The binder, an antibody Fv, covers a patch of transmembrane protein 256 made up of two loops and the helices beside them. One loop is rich in charged residues, the other is a short turn containing glycine and proline, and the helices add aromatic and aliphatic side chains. Every structure and binding outcome described here is a computational prediction, and none comes from an assay.

Target sequence: MAAVVFRRVAGLSGALAVGLGAYGAHGFRRSDRDEYLKELFETANKYHFLHSLALLGVPHCRKPLLAGSLLTSGMVMFCGALYYQAVTGDPVFTRAAPFGGTMLIVGWAAMAL

Starting binder: VH: QVQLVQSGAEVKKPGSSVKVSCKASGGSLLFEIISWVRQAPGQGLEWMGWILPIFGITNYAQKFQGRVIITADESSNTAYMELNSLKSEDTAVYYCAKLRVYVSSPTTGSTGYYLKIWGQGTMVTVSS VL: DIVLTQTPLSLPVSLGDQASISCRSSQSLDDSDGNTALHWYLQKPGQSPKLLIYKVSNRASGVPDRFSGSGSGTDFTLKISRVEAEDLGVYFCSQSYDYYSLTFGAGTKLELK

The predicted pose of the binder on its target:
Amino acid sequence: MAAVVFRRVAGLSGALAVGLGAYGAHGFRRSDRDEYLKELFETANKYHFLHSLALLGVPHCRKPLLAGSLLTSGMVMFCGALYYQAVTGDPVFTRAAPFGGTMLIVGWAAMAL
Amino acid sequence: QVQLVQSGAEVKKPGSSVKVSCKASGGSLLFEIISWVRQAPGQGLEWMGWILPIFGITNYAQKFQGRVIITADESSNTAYMELNSLKSEDTAVYYCAKLRVYVSSPTTGSTGYYLKIWGQGTMVTVSS
Amino acid sequence: DIVLTQTPLSLPVSLGDQASISCRSSQSLDDSDGNTALHWYLQKPGQSPKLLIYKVSNRASGVPDRFSGSGSGTDFTLKISRVEAEDLGVYFCSQSYDYYSLTFGAGTKLELK
Repeated sequence: MAAVVFRRVAGLSGALAVGLGAYGAHGFRRSDRDEYLKELFETANKYHFLHSLALLGVPHCRKPLLAGSLLTSGMVMFCGALYYQAVTGDPVFTRAAPFGGTMLIVGWAAMAL
Repeated sequence: QVQLVQSGAEVKKPGSSVKVSCKASGGSLLFEIISWVRQAPGQGLEWMGWILPIFGITNYAQKFQGRVIITADESSNTAYMELNSLKSEDTAVYYCAKLRVYVSSPTTGSTGYYLKIWGQGTMVTVSS
Repeated sequence: DIVLTQTPLSLPVSLGDQASISCRSSQSLDDSDGNTALHWYLQKPGQSPKLLIYKVSNRASGVPDRFSGSGSGTDFTLKISRVEAEDLGVYFCSQSYDYYSLTFGAGTKLELK
């Protein structure tokens, strides 16, 4: 049950990460924004893709529900906050990014258990 | 350089709606922020709202909330502003403009923006 | 909403005169890092507005150095050292301090005596 859920989440998230990366490279990079915001988008996309791949490994760990939930939630919080700030300029969700990053760290550690 | 070309002048009756188009050339609107500003005859500029097309994110000025709908169509590379329930006070030139978003403080995330590229304007006249 | 008050509303000049236009904000436009979200636009007769000065004092591309901006907090000034015929039109100040509520001054018409 948990293995199927996180495999499907990984696939959908990975597809979204590829799509956002393609539009980012060809559209967003050329938009009229400061370089900081463009770099922020690229960071969000990199973490989004890497953690989508990490979710493929979740079915193989001893505590897949714990690791998968932490990685998924952390990815949404961290990448979502960075994506939003990059595209709108509005840092309203930036406070969530450190919590998201902490959840990613703990999620990776949970995969080691 | 992106250019913005707007639809032609319109004459409307009170209570009707108008939909003004803003077509971009020289670049995609998908990742840009497009703002709408109007100017009544002999008067100043009034911000109406903006759109970020890729996610459909909109922000409307409180005065126009509920009457204005800003949309975009990626396939035609065109943004739209629809103003409903028109009144004679809505007679104005309507401009679209592309924002430049800048970061004033990377450490706090403080940002600002200004209207860098403007369309030529669309006169909308509301009269009985 | 942040209110911007421009004075004068009309400024008759002779060519070659120095011109000075004031913009006052209902609240400080300085961020915590001392950066200020105040911009100036020029609308020539029969044309759309164009960016003139951004972030108080930075001239937009193609703007002559006879234009200068200054100020901080709530008080801002646009100066033209020697008015030329091409400078005639309406000058607007604008603030982007409030991310969700862009506002403009009422405008100052620079016109020949």

Residues are numbered sequentially along each chain, so VH and VL positions do not follow a standard antibody scheme. In the starting model, the VH CDR-H3 runs along target Asp32 to Leu37, while CDR-H1 reaches from target Tyr23 to Arg33 and across to Thr88. CDR-H2 meets target Val87, and the VL CDR-L3 covers target Thr88 to Asp90.

The first variant changes VH phenylalanine 55 to tyrosine. The phenylalanine, in CDR-H2, rests against target Val87. Introduced into the starting design, the tyrosine produces a predicted loss in binding, and it is set aside. The variant cannot be placed on the target with confidence, so its contacts are unknown. Tyrosine differs only by a hydroxyl, which may be costly to bury against a nonpolar surface.

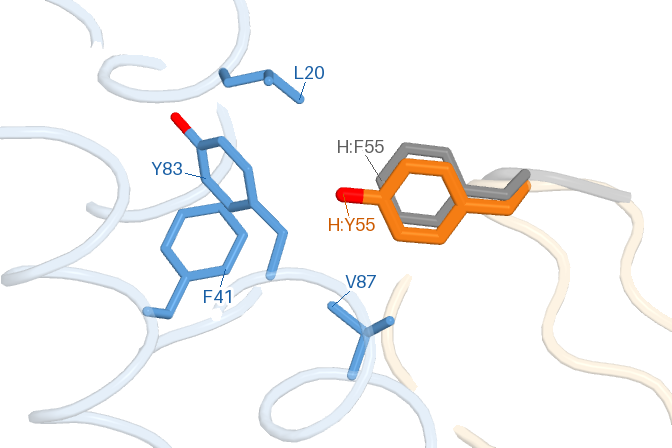
VH phenylalanine 55 to tyrosine, overlaid on the earlier pose near target Leu20, Phe41, Tyr83 and Val87, with the old side chain in gray, the new one in orange and target residues in blue. Here and below, any dashes link polar atoms that lie close in one sampled model; the discussion ignores those that don't recur across predictions.

Next comes VH valine 103 to threonine, in CDR-H3. The valine lies against target Tyr36 and Leu37, and its backbone hydrogen bonds to target Asp34. The threonine variant is predicted to engage the target more strongly and becomes the best design so far. It gives up the Leu37 contact but keeps the others and adds a side-chain hydrogen bond to Asp34, against which VH Arg100 and Tyr102 now also settle. The likely advantage is that threonine offers the carboxylate a hydroxyl while keeping valine's branched shape.

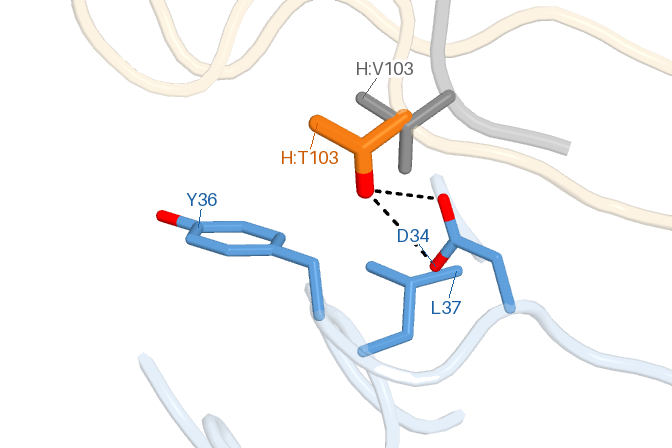
VH valine 103 to threonine, with target Asp34, Tyr36 and Leu37.

In CDR-H1, VH isoleucine 33 to phenylalanine replaces a side chain that sits against target Thr88. With this change, the binder is expected to bind more readily, and the phenylalanine is carried forward. It meets the same threonine, while VH Arg100 stops packing against target Asp34 and the VH Gly109 backbone loses a hydrogen bond to target Gln85. These contacts do not explain the gain, though the broad ring may cover Thr88 more fully.

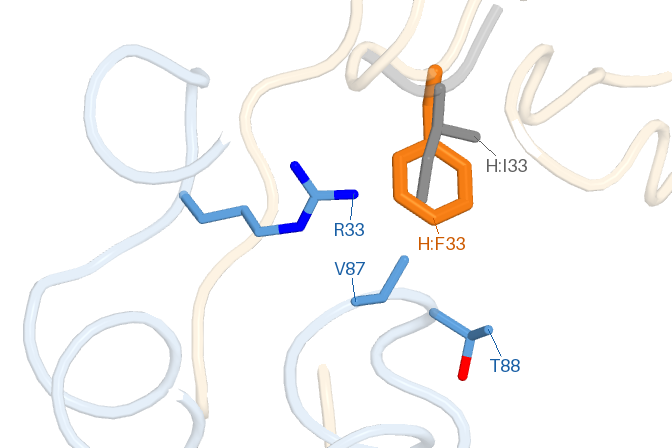
VH isoleucine 33 to phenylalanine, with target Arg33, Val87 and Thr88.

The neighboring position is tested with VH glutamate 32 to histidine. The glutamate lies along target Ser31 and hydrogen bonds to the backbone of target Asp32. Think of this change as a large downgrade to predicted binding, so the glutamate stays. No reliable pose emerges for the variant. A carboxylate on a flexible arm is well suited to accepting a backbone hydrogen bond, and a shorter, stiffer histidine probably cannot reproduce that geometry.

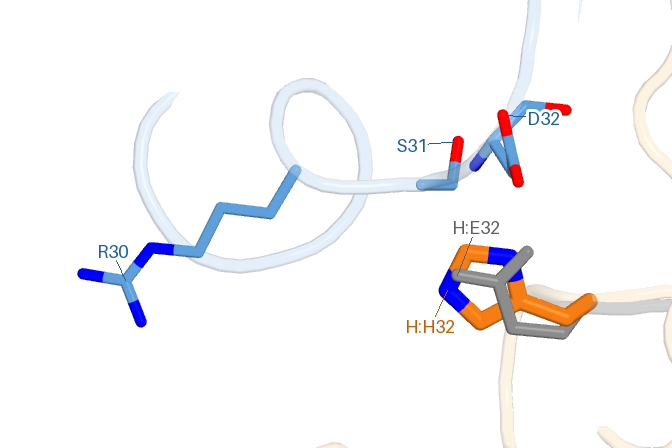
VH glutamate 32 to histidine, overlaid on the earlier pose, with target Arg30, Ser31 and Asp32.

VH leucine 99 to arginine alters a CDR-H3 residue that only grazes target Asp32. The prediction places this variant below the best design so far, and it is dropped. The arginine also hardly reaches Asp32, and the differences appear elsewhere. Salt bridges form from VH Glu32 to target Arg33 and from VH Arg100 to target Asp34, and VL Tyr100 hydrogen bonds to target Tyr84. Meanwhile, VH Leu52 loses its contact with target Thr88, as does VH Tyr102 with target Asp34. The long, charged side chain may disturb the surrounding loops in a way that the added polar contacts do not repay.

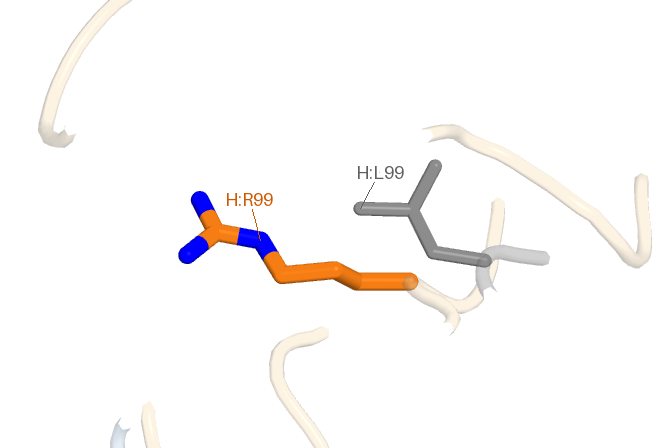
VH leucine 99 to arginine, with no target residue near enough to be drawn.

Farther along CDR-H3 is VH threonine 111 to leucine. The threonine fits against target Gly89 and hydrogen bonds to its backbone. In this binder, leucine sharply reduces predicted binding and is not kept. The model finds no dependable way to seat the variant. Glycine leaves its backbone open to a small polar partner, and leucine, which is bulkier and has no hydroxyl, probably forfeits both the fit and the bond.

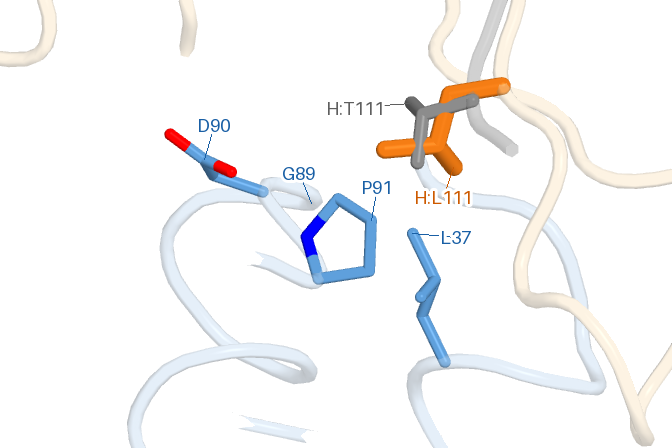
VH threonine 111 to leucine, with target Leu37, Gly89, Asp90 and Pro91.

Back in CDR-H1, the change is VH phenylalanine 31 to tyrosine. This ring nestles among target Tyr23, Gly27 and Phe28, and the residue's backbone hydrogen bonds to target Arg33. Introduced into the best design so far, tyrosine produces a large predicted loss in binding and is discarded. Its placement is too uncertain to read contacts from. A plausible reason is that this largely nonpolar niche has neither room nor a partner for the hydroxyl.

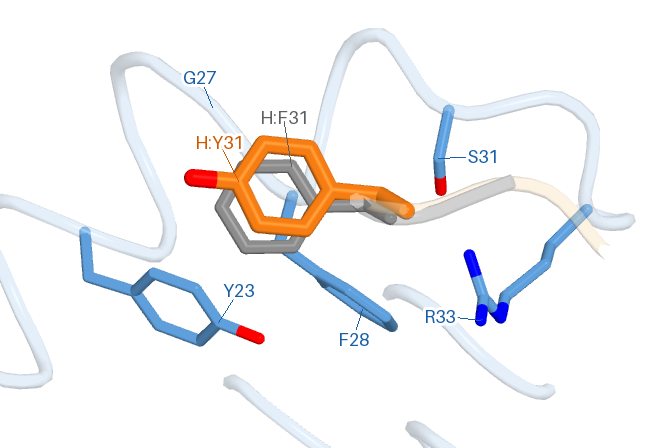
VH phenylalanine 31 to tyrosine, overlaid on the earlier pose, with target Tyr23, Gly27, Phe28, Ser31 and Arg33.

VH phenylalanine 31 to serine removes that same ring from target Tyr23, Gly27 and Phe28. The serine variant is predicted to engage the target far less strongly, so phenylalanine remains. Again there is no trustworthy pose. Serine could in principle keep the backbone hydrogen bond, which suggests that what it lacks is the nonpolar bulk to fill the niche.

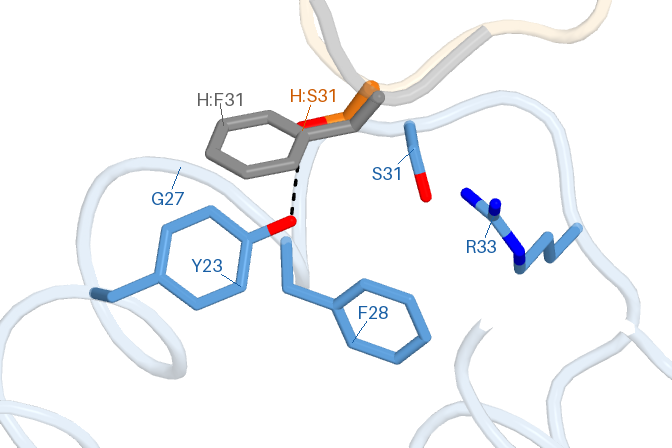
VH phenylalanine 31 to serine, with target Tyr23, Gly27, Phe28, Ser31 and Arg33.

VH arginine 100 to tyrosine changes a CDR-H3 residue that lies against target Asp32 and forms a salt bridge with it. With tyrosine in place, the binder is expected to bind more readily, making this the best design so far. The ring spreads over target Asp32 and Arg33, and the residue hydrogen bonds to the Arg33 backbone. The gain comes despite the lost salt bridge and a new close approach between the like charges of VH Glu32 and target Asp32. With VH Lys98 and Lys116 available to pair with that aspartate, broader packing and a bond to the backbone may be worth more than another positive charge.

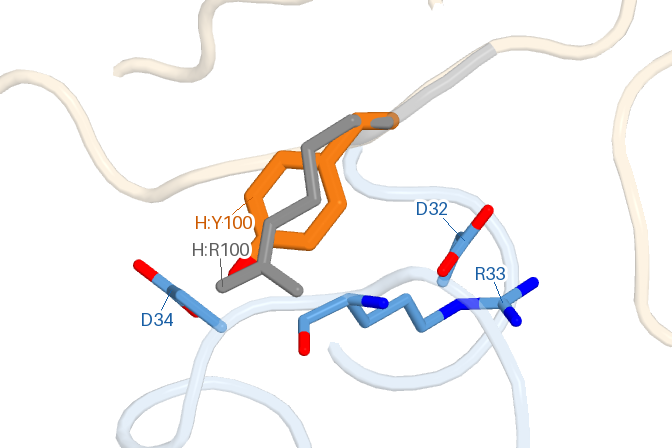
VH arginine 100 to tyrosine, with target Asp32, Arg33 and Asp34.

VH phenylalanine 55 to tyrosine now returns in the updated design, where the phenylalanine touches both target Val87 and Thr88. This time the change amounts to a large downgrade to predicted binding, and it is again left out. The variant has no convincing pose. A loss in both backgrounds strengthens the inference that this spot does not accommodate a hydroxyl on the ring.

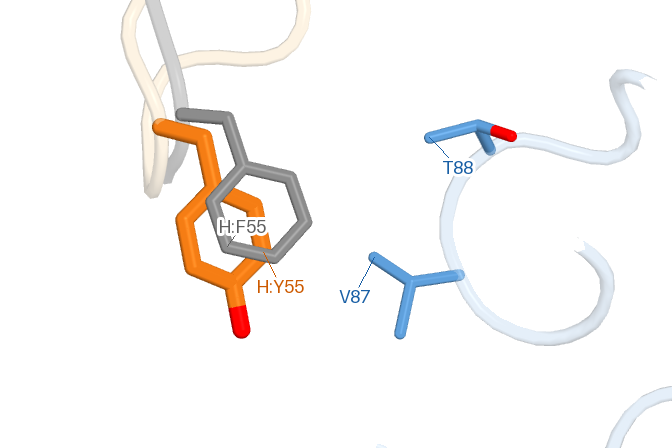
VH phenylalanine 55 to tyrosine, overlaid on the earlier pose, with target Val87 and Thr88.

Another variant changes VH phenylalanine 31 to methionine. In the current model, the ring contacts target Gly27 and Phe28, and the backbone bond to target Arg33 is present. The prediction places methionine about level with the best design so far, which keeps its phenylalanine. Methionine holds on to the backbone bond and Phe28, trading Gly27 for target Tyr23 and Val87. Read alongside tyrosine and serine, this suggests that the niche needs a sizable nonpolar side chain, though not necessarily an aromatic one.

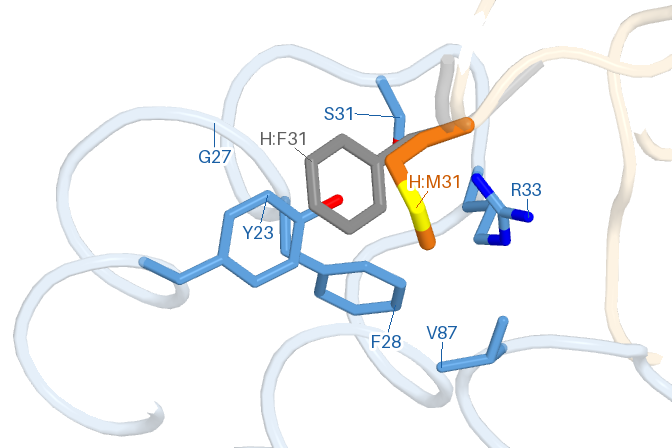
VH phenylalanine 31 to methionine, with target Tyr23, Gly27, Phe28, Ser31, Arg33 and Val87.

VH proline 106 to lysine replaces a CDR-H3 residue that leans on target Tyr36. In this binder, lysine boosts predicted binding, and it is carried forward. It leans on the same tyrosine and makes no new salt bridge, so the contacts leave the gain unexplained. Its long chain may lie well along the ring, or removing proline may let the loop relax.

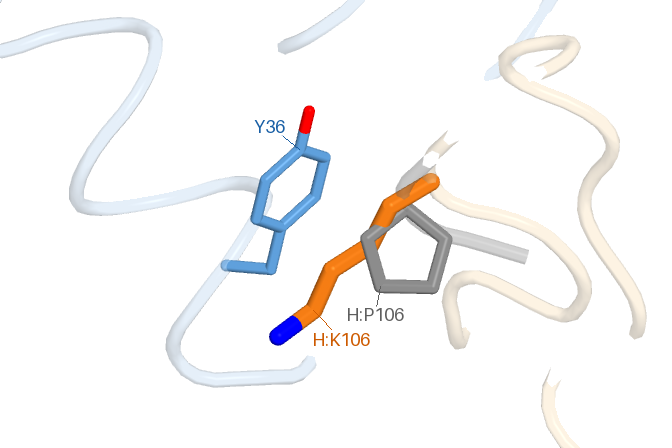
VH proline 106 to lysine, with target Tyr36.

Also in CDR-H3 is VH valine 101 to threonine. The valine makes backbone-to-backbone hydrogen bonds with target Asp32 and Asp34, and its side chain meets target Leu37. Introduced into the best design so far, threonine produces a predicted loss in binding, so valine stays. All of these contacts persist, which leaves side-chain polarity as the likely cause. The same swap at VH position 103 gives the hydroxyl an aspartate to bond with, whereas here it finds no partner on the target and sits beside a leucine.

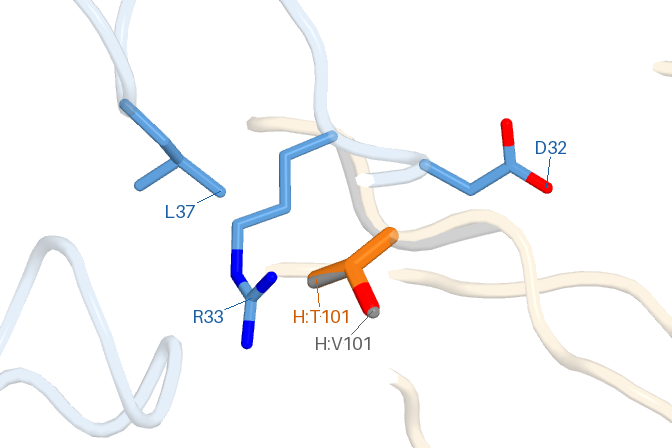
VH valine 101 to threonine, with target Asp32, Arg33 and Leu37.

VH leucine 99 to asparagine revisits the residue that just brushes target Asp32. The asparagine variant is predicted to engage the target about as strongly as the best design so far, and leucine is retained. Asparagine is equally peripheral, although VH Lys116 no longer packs against Asp32. The position seems to contribute little directly, tolerating a compact neutral residue more easily than arginine.

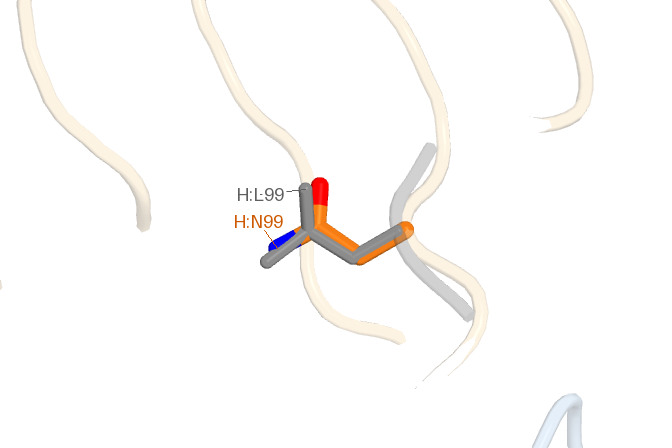
VH leucine 99 to asparagine, with no target residue near enough to be drawn.

VH phenylalanine 33 to glutamine replaces the ring that rests on target Thr88. With glutamine here, the binder is expected to bind far less readily, and the change is dropped. The glutamine scarcely reaches Thr88, and a new contact between VL Tyr100 and target Asp90 does not compensate. Together, isoleucine, phenylalanine and glutamine suggest that this position depends on nonpolar coverage of the threonine.

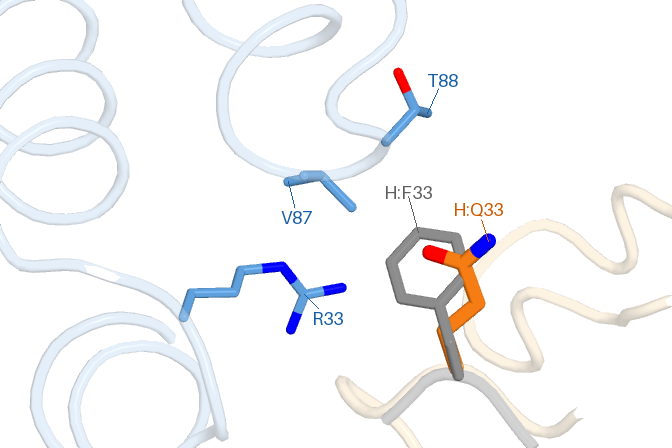
VH phenylalanine 33 to glutamine, with target Arg33, Val87 and Thr88.

The best design overall combines four VH changes: isoleucine 33 to phenylalanine, arginine 100 to tyrosine, valine 103 to threonine and proline 106 to lysine. It is predicted to bind far better than the starting design, with moderate confidence in the modelled interface.

Final binder: VH: QVQLVQSGAEVKKPGSSVKVSCKASGGSLLFEFISWVRQAPGQGLEWMGWILPIFGITNYAQKFQGRVIITADESSNTAYMELNSLKSEDTAVYYCAKLYVYTSSKTTGSTGYYLKIWGQGTMVTVSS VL: DIVLTQTPLSLPVSLGDQASISCRSSQSLDDSDGNTALHWYLQKPGQSPKLLIYKVSNRASGVPDRFSGSGSGTDFTLKISRVEAEDLGVYFCSQSYDYYSLTFGAGTKLELK

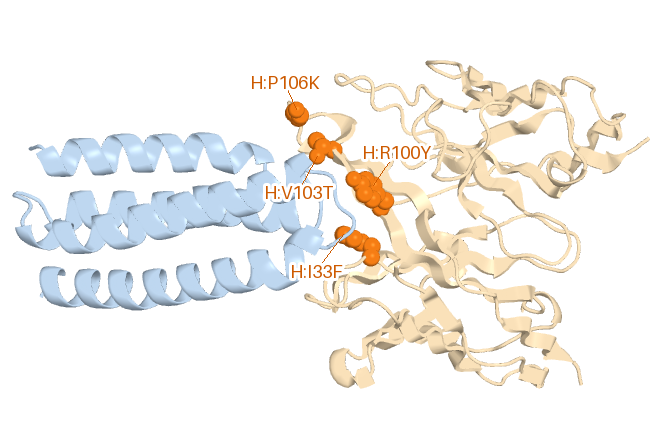
The whole final complex, with the target in pale blue, the binder in pale orange and the side chains that differ from the start as orange spheres.

On this target, the predictions favor nonpolar side chains against the helices. The niche around target Tyr23 and Phe28 takes phenylalanine or methionine at VH 31. Target Val87 and Thr88 are best covered, among the residues tried, by phenylalanines at VH 55 and 33, and target Leu37 by valine at VH 101. Lysine at VH 106 is preferred to proline beside target Tyr36, for reasons that remain uncertain.

Along the loops, the predictions favor well-placed hydrogen bonds, many of them to the target's backbone: VH Glu32 to target Asp32, VH Tyr100 to target Arg33 and VH Thr111 to target Gly89, along with VH Thr103 to target Asp34. The salt bridges from VH Lys98 and Lys116 to target Asp32 and the hydrogen bonds from VL Tyr99 and Tyr100 to target Thr88 and Asp90 also belong to the modelled interface, but no variant tests them. The predictions argue against hydroxyls at VH 31, 55 and 101, glutamine at VH 33, histidine at VH 32, leucine at VH 111 and arginine at VH 99. A polar group appears to pay here mainly when the target offers it a partner in the right place.